# Substitutions in a helical minibinder against a blue copper protein

The target, a bacterial blue (type 1) copper domain-containing protein, had the sequence: MIQIVFFGCGEKAETVIPTASIDAPTSDNTGAQSYSVNISGYAFDPAELTIVAGDSVTWTNLDSVAHSIVADSFSSDNFSTNESFTYTFDATGVYEYFCGPHPNMTGIITVTK

The 72-residue starting binder was: SLRRMIRREIKMIEKDLRRMDREFKRIFRRIMRAKRRGRPEESKRDQAQFKELQGETQKKSMQLEALQAMLA

This is the structural model for those sequences.
Amino acid sequence: MIQIVFFGCGEKAETVIPTASIDAPTSDNTGAQSYSVNISGYAFDPAELTIVAGDSVTWTNLDSVAHSIVADSFSSDNFSTNESFTYTFDATGVYEYFCGPHPNMTGIITVTK
Amino acid sequence: SLRRMIRREIKMIEKDLRRMDREFKRIFRRIMRAKRRGRPEESKRDQAQFKELQGETQKKSMQLEALQAMLA
């Protein structure tokens, strides 16, 4: 299985899209932020994400089949097309996760101070 | 009927997947515990078992999805 220490990712093909809202909200400067991960094509996008303790992540299922999020300290039920799951990360650390029905689908959230 | 047989098969696979999901989570937690303690080698058998279950779960999930598509 994946046992990866991950750096914040590099460059990414997530293009800087001037027209697409990247939904890092304009939170109040030191306030908590909410990030989005899309699930499509049996993959998490982005698969690797770095956030600050107190931030939230929302996974949205864009596939026609059910997916879920399974991590050491939390898990979701299966969620269907266009449904979402949100989790707030309070503790720093590296959180490896996978999809329960499709465990080859993997992701990592790195939570920093 | 064929549809009834397919629904019966779906229920059997769903039951298997729930059992496998519970086993998956138990094994995953043991692996992560060993990693947090700085002793990943203590979970080598769990890692091998996890990889095996990973493949079995993926295969059964894809079978379920194909059967569900036949009823759609």

Binder helix 1 lay across target V70, A71, D72 and the strand residues E96 and F98. Helix 2 followed the target's P101–P103 loop toward Y42 and V65. All structures and outcomes were inferred from computer predictions, not measured. Each step modified the best design so far, called the reference, which was initially the starting binder.

## Step 1: M32Q and S61T

Binder M32 touched target D72, while S61 rested on target P101 and hydrogen-bonded to its backbone. The predicted consequence of M32Q and S61T was essentially preserved binding, and the reference stayed. Q32 added a hydrogen bond to target E96 and T61 reached target H102, but binder F28 lost touch with D72, perhaps offsetting the gains.

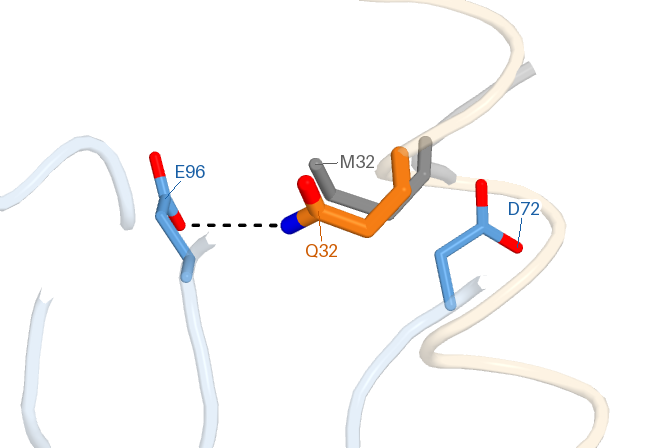
M32Q beside target D72 and E96, with the old side chain gray, the new one orange and target residues blue. Each close-up shows one of several predicted models, with close polar atoms joined by dashes; the text counts only contacts that most of the models share.

## Step 2: Q58M and S61E

Binder Q58 lay against target H102, and S61 against P101. With Q58M and S61E applied, binding was predicted to fall sharply. The variant could not be placed reliably on the target. A long, charged glutamate may fit poorly where serine approached the backbone, although Q58M could also be responsible.

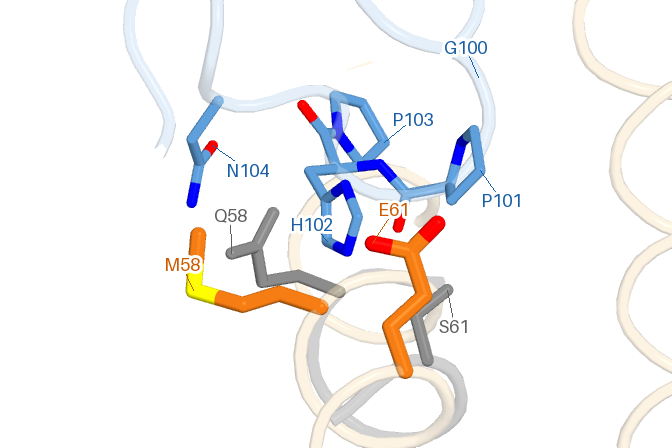
Q58M and S61E overlaid on the reference pose, near target P101 and H102.

## Step 3: F28M and R36L

Binder F28 covered target A71, D72 and F98, and R36 formed a salt bridge with D72. F28M and R36L greatly weakened predicted binding. No dependable arrangement emerged, plausibly because a broad aromatic surface and a complementary charge disappeared together.

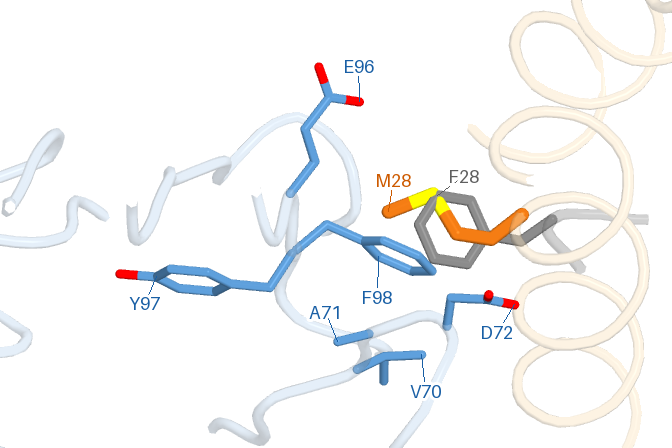
F28M near target A71, D72 and F98.

## Step 4: F24M and F50E

Binder F24 and F50 both contacted target F98, and F24 also met P103. F24M and F50E left the design a much stronger predicted binder, and it became the reference. M24 kept both partners, whereas E50 made no lasting contact. Binder F28 reached target E96, and Q54 lost its hydrogen bond to the P103 backbone. Removing bulky rings may have eased crowding around F98, but neither substitution was tested alone.

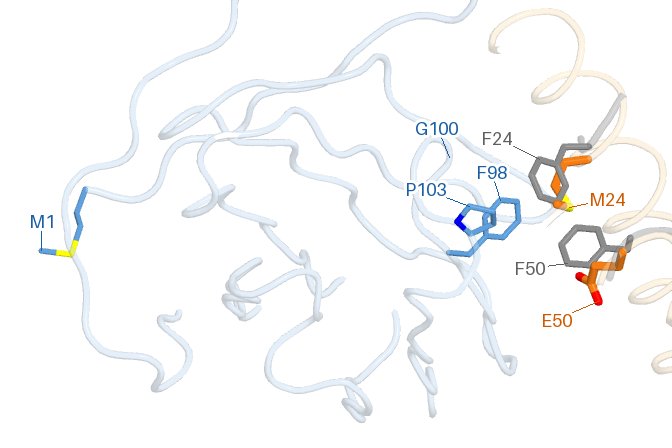
F24M and F50E near target F98 and P103.

## Step 5: D21L and Q54R

Binder D21 grazed target V70 and G100, while Q54 leaned on P103. Predicted affinity for the D21L, Q54R variant dropped steeply. Its position on the target was uncertain, and the original contacts did not reveal whether losing an acid or adding a long base mattered more.

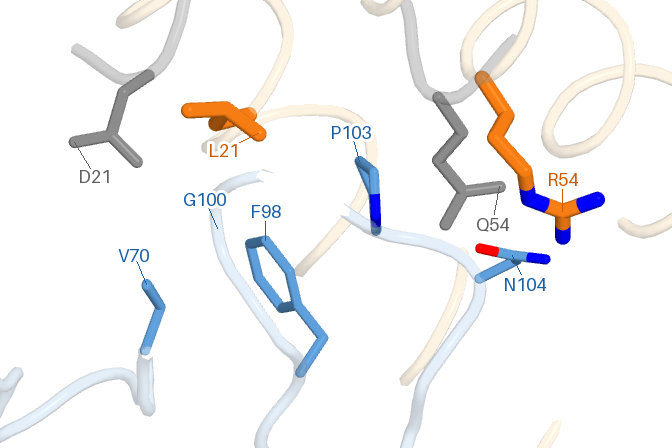
D21L and Q54R near target V70, G100 and P103.

## Step 6: M24W and R36N

Binder M24 sat against target F98 and P103, and R36 paired with D72. The predicted consequence of M24W and R36N was greatly weakened binding. The complex had no well-defined geometry. Tryptophan may have been too large for this spot, and the short, neutral asparagine could not replace a salt bridge.

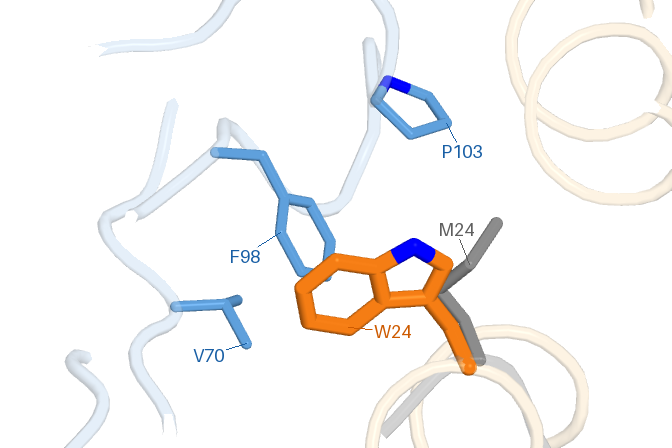
M24W superimposed on the reference pose, beside target F98 and P103.

## Step 7: I27L, M32Q and S61T

Binder I27 had no regular target partner, M32 touched target D72, and S61 bonded to the P101 backbone. With I27L, M32Q and S61T applied, binding was expected to decline steeply. Yet Q32 and T61 made much the same contacts as in step 1, and L27 stayed off the target. The contacts did not explain the loss, which might reflect altered packing within the binder or the different background.

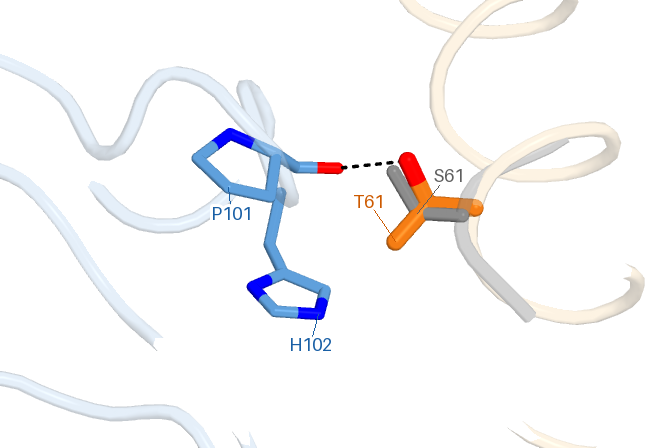
S61T beside target P101 and H102.

## Step 8: M24R, Q58H and S61L

Binder M24 contacted target F98 and P103, Q58 met H102, and S61 met P101. M24R, Q58H and S61L severely weakened modelled binding. No trustworthy placement was found. Arginine brought charge to a nonpolar patch and leucine removed a hydrogen-bonding hydroxyl, both plausible liabilities.

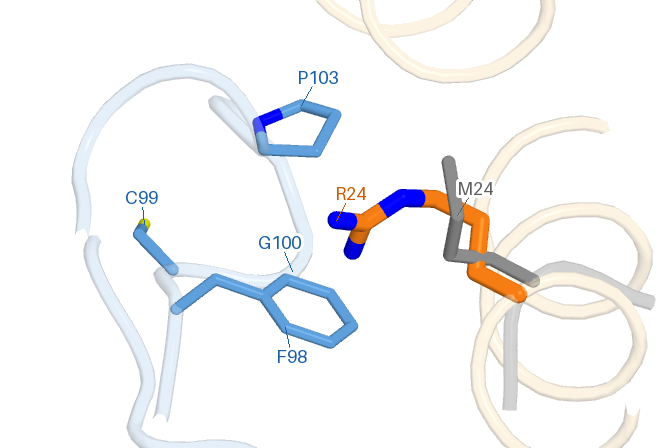
M24R laid onto the reference pose, near target F98 and P103.

## Step 9: Q54H and E65L

Binder Q54 touched target P103. Binder E65 hydrogen-bonded to target Y42 and H102 and rested against target V65. Q54H and E65L left the design a far weaker predicted binder, without a settled position on the target. Leucine could not accept glutamate's hydrogen bonds, a likely cost, though the histidine's share was unknown.

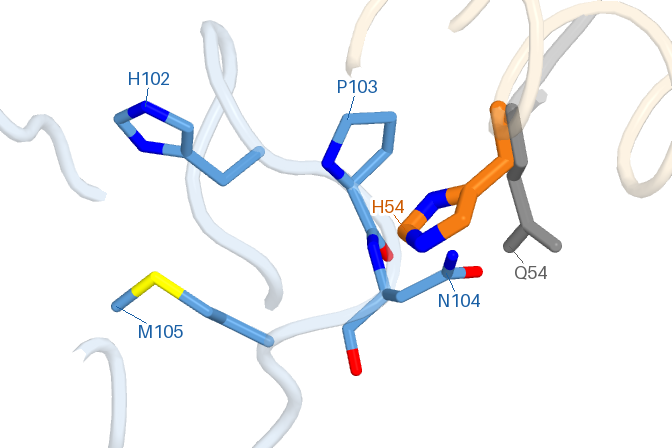
Q54H overlaid on the reference pose, near target P103 and N104.

## Step 10: Q54E and T57A

Binder Q54 and T57 both met target P103, and T57 also touched P101. Predicted affinity for the Q54E, T57A variant went far down, and its docking was unresolved. Alanine offered less surface to the prolines, while glutamate may have been repelled by the P103 backbone carbonyl.

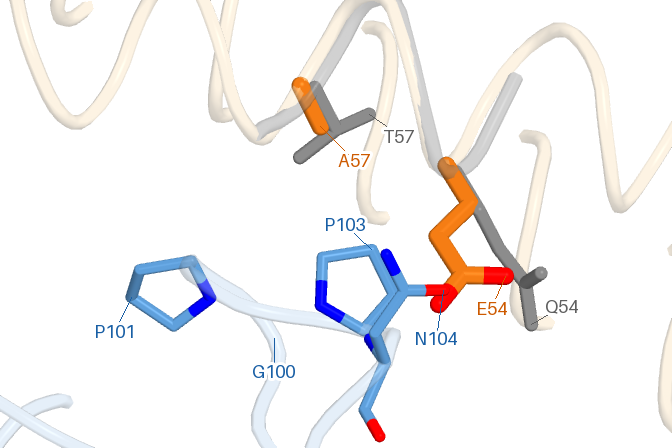
Q54E and T57A superimposed on the reference pose, near target P101 and P103.

## Step 11: K51E and E56K

Neither K51 nor E56, on binder helix 2, consistently touched the target. The predicted consequence of K51E and E56K was roughly unchanged binding, so the step 4 reference stood. The new residues also stayed clear of the target, and the exchange conserved net charge, which probably explained the tolerance.

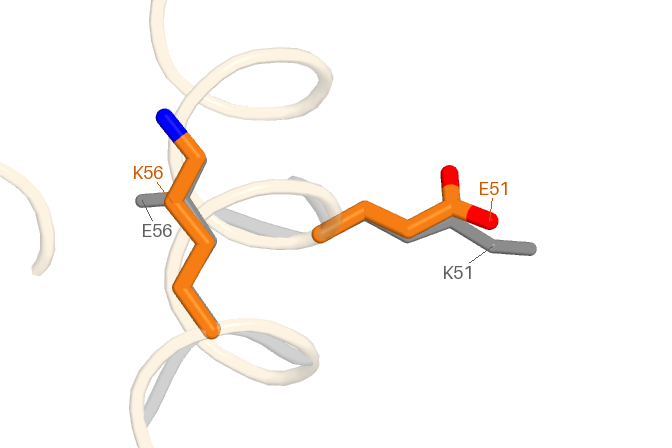
K51E and E56K, with no target residue close enough to be drawn.

## Step 12: M24L, M32Q and G55D

Binder M24 lay on target F98 and P103, M32 touched D72, and G55 had no stable partner. With M24L, M32Q and G55D applied, binding was predicted to rise, and all three entered the reference.

L24 retained the nonpolar contacts, and Q32 hydrogen-bonded to target E96. D55 bonded to the target's N104, and binder Q58 to that residue's backbone, although T57 lost contact with P101. Since M32Q had brought no gain in earlier combinations, the hold on N104 or leucine's fit seemed likelier explanations.

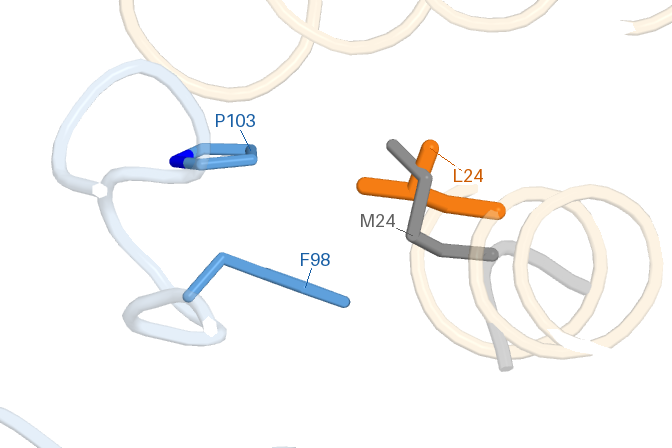
M24L against target F98 and P103.

## Step 13: D21N and K25E

Binder D21 only brushed target G100, and K25 lay along V70. D21N and K25E markedly weakened predicted binding, leaving the binder's orientation in doubt. Reversing lysine's charge may have been unfavorable against this acidic target, although D21 had also been replaced in step 5's loss.

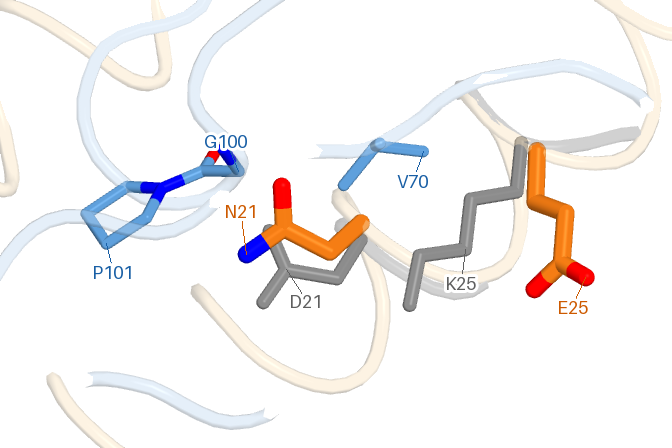
D21N and K25E laid onto the reference pose, near target V70 and G100.

## Step 14: S43A and Q54R

Binder S43 was away from the interface, and Q54 contacted target P103. S43A and Q54R left the design a stronger predicted binder, making it the reference.

R54 extended across target F98 and P103 and hydrogen-bonded to the P103 backbone, combining a long packing surface with a donor tip. Binder R29 gained a bond to the backbone of target A71. A43 remained off the target but might have stabilized its helix. The loss in step 5 therefore probably arose from D21L or the earlier background.

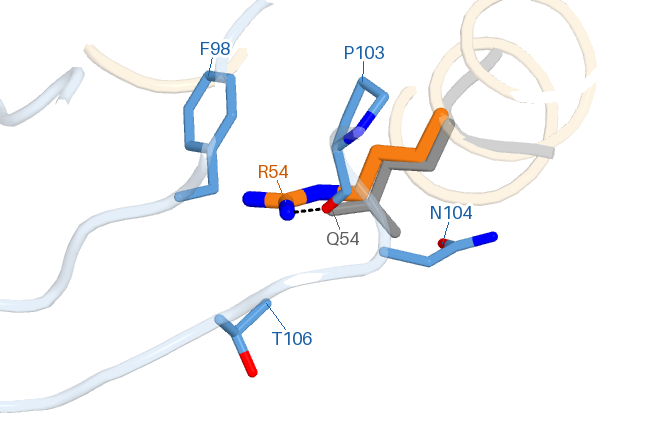
Q54R beside target F98, P103 and N104.

## Step 15: L24W and E65S

Binder L24 touched target F98 and P103, while E65 bonded to Y42 and H102. Predicted affinity for the L24W, E65S variant fell heavily, and no convincing complex formed. Tryptophan again may have crowded position 24, and serine was probably too short to reach glutamate's partners.

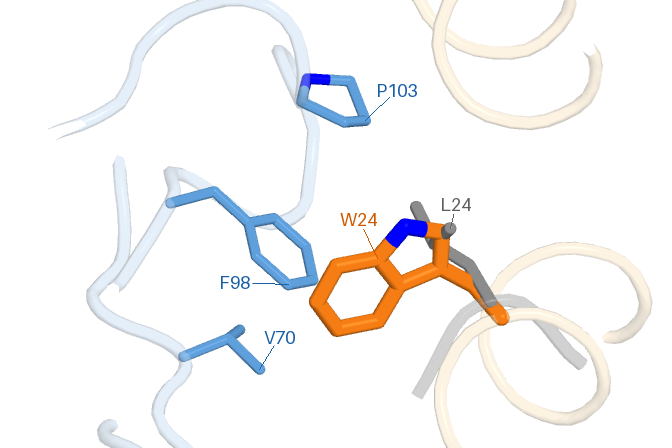
L24W overlaid on the reference pose, beside target F98 and P103.

## Step 16: Q32K and R54Q

Binder Q32 hydrogen-bonded to target E96, and R54 spanned F98 and P103. The predicted consequence of Q32K and R54Q was weakened binding. K32 formed a salt bridge with E96, but binder K35 lost its own and F28 lost contact with that residue. Q54 kept only its packing against P103. Apparently one salt bridge merely displaced another while arginine's reach was given up.

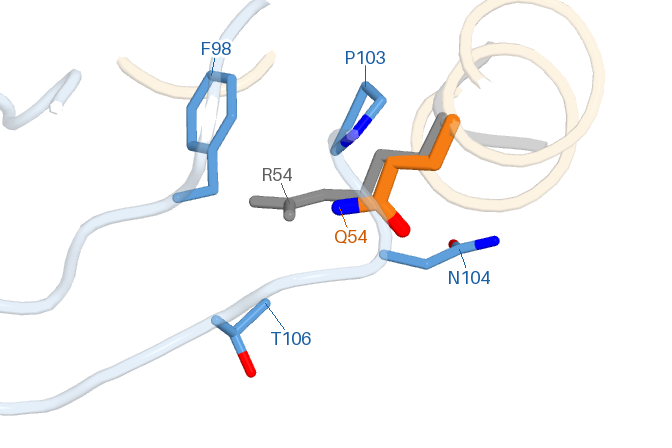
R54Q near target F98 and P103.

## Step 17: K35R and E65I

Binder K35 paired with target E96, and E65 bonded to Y42 and H102. With K35R and E65I applied, binding was expected to drop sharply. R35 preserved the salt bridge, but I65 touched only target V65, and binder S61 no longer rested on P101. The missing hydrogen bonds were the likelier cause.

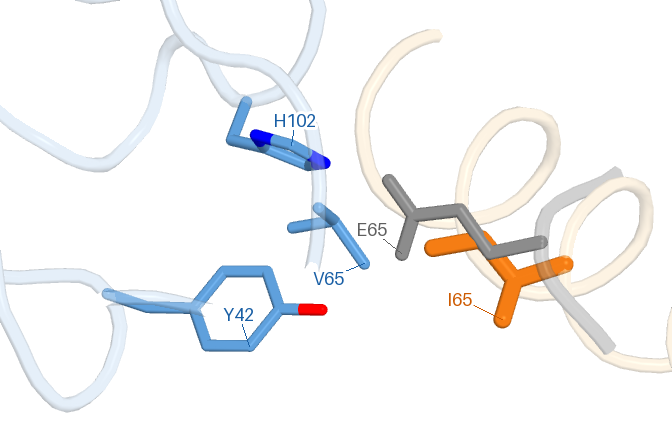
E65I among target Y42, V65 and H102.

## Step 18: R29E and E65D

Binder R29 bonded to the backbone of target A71 and D72, while E65 engaged Y42, V65 and H102. R29E and E65D weakened predicted binding. E29 placed negative charge near D72, probably causing repulsion. D65 kept the hydrogen bonds but lost packing against H102, so its shorter reach may also have contributed.

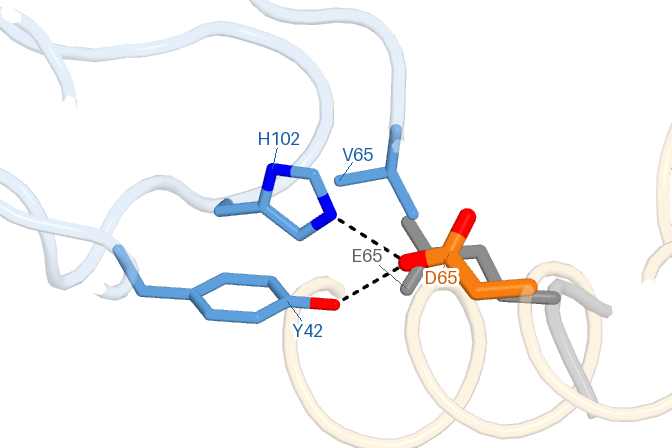
E65D among target Y42, V65 and H102.

## Step 19: R29E and R54K

Binder R29 gripped the target backbone at A71 and D72, and R54 did so at P103. R29E and R54K left the design a much weaker predicted binder, with no reliable placement. Beyond the likely repulsion from D72, lysine may have been a poor replacement for arginine's flat, hydrogen-bonding end group.

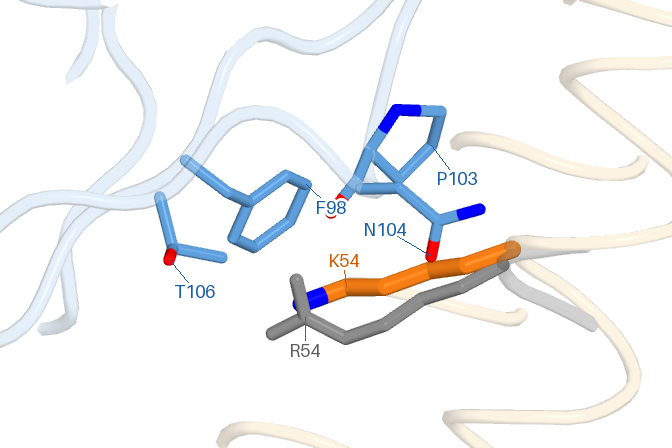
R54K superimposed on the reference pose, near target F98 and P103.

## What the predictions favor at this site

The best design came from step 14 and carried F24L, M32Q, S43A, F50E, Q54R and G55D relative to the start. Its predicted binding was far stronger, and its interface was modelled with confidence.

Its sequence was: SLRRMIRREIKMIEKDLRRMDRELKRIFRRIQRAKRRGRPEEAKRDQAQEKELRDETQKKSMQLEALQAMLA

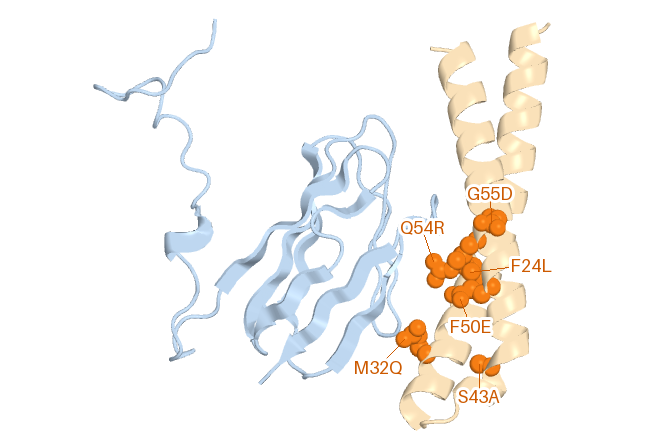
The final complex, with the target pale blue, the binder pale orange and side chains differing from the start as orange spheres.

Because substitutions came in groups, preferences at single positions remained inferences. Around target F98 and P103, the predictions favored a medium nonpolar residue at binder position 24, phenylalanine at 28 and arginine at 54, with no need for a ring at 50. The target's acidic D72 and E96 were best met by binder R29, R36 and K35, with neutral Q32 donating a hydrogen bond and K25 covering nearby target V70.

On helix 2, the favored arrangement put binder D55 and Q58 at target N104, T57 against P103, and the small hydroxyl of S61 at the P101 backbone. Binder position 65 appeared to need a carboxylate, preferably glutamate, to bridge target Y42 and H102.

The predictions argued against tryptophan or arginine at binder position 24, acids at 25 or 29, long side chains at 61, and nonpolar residues or serine at 65. They also favored leaving D21 and R36 in place, since every variant that replaced either fared much worse.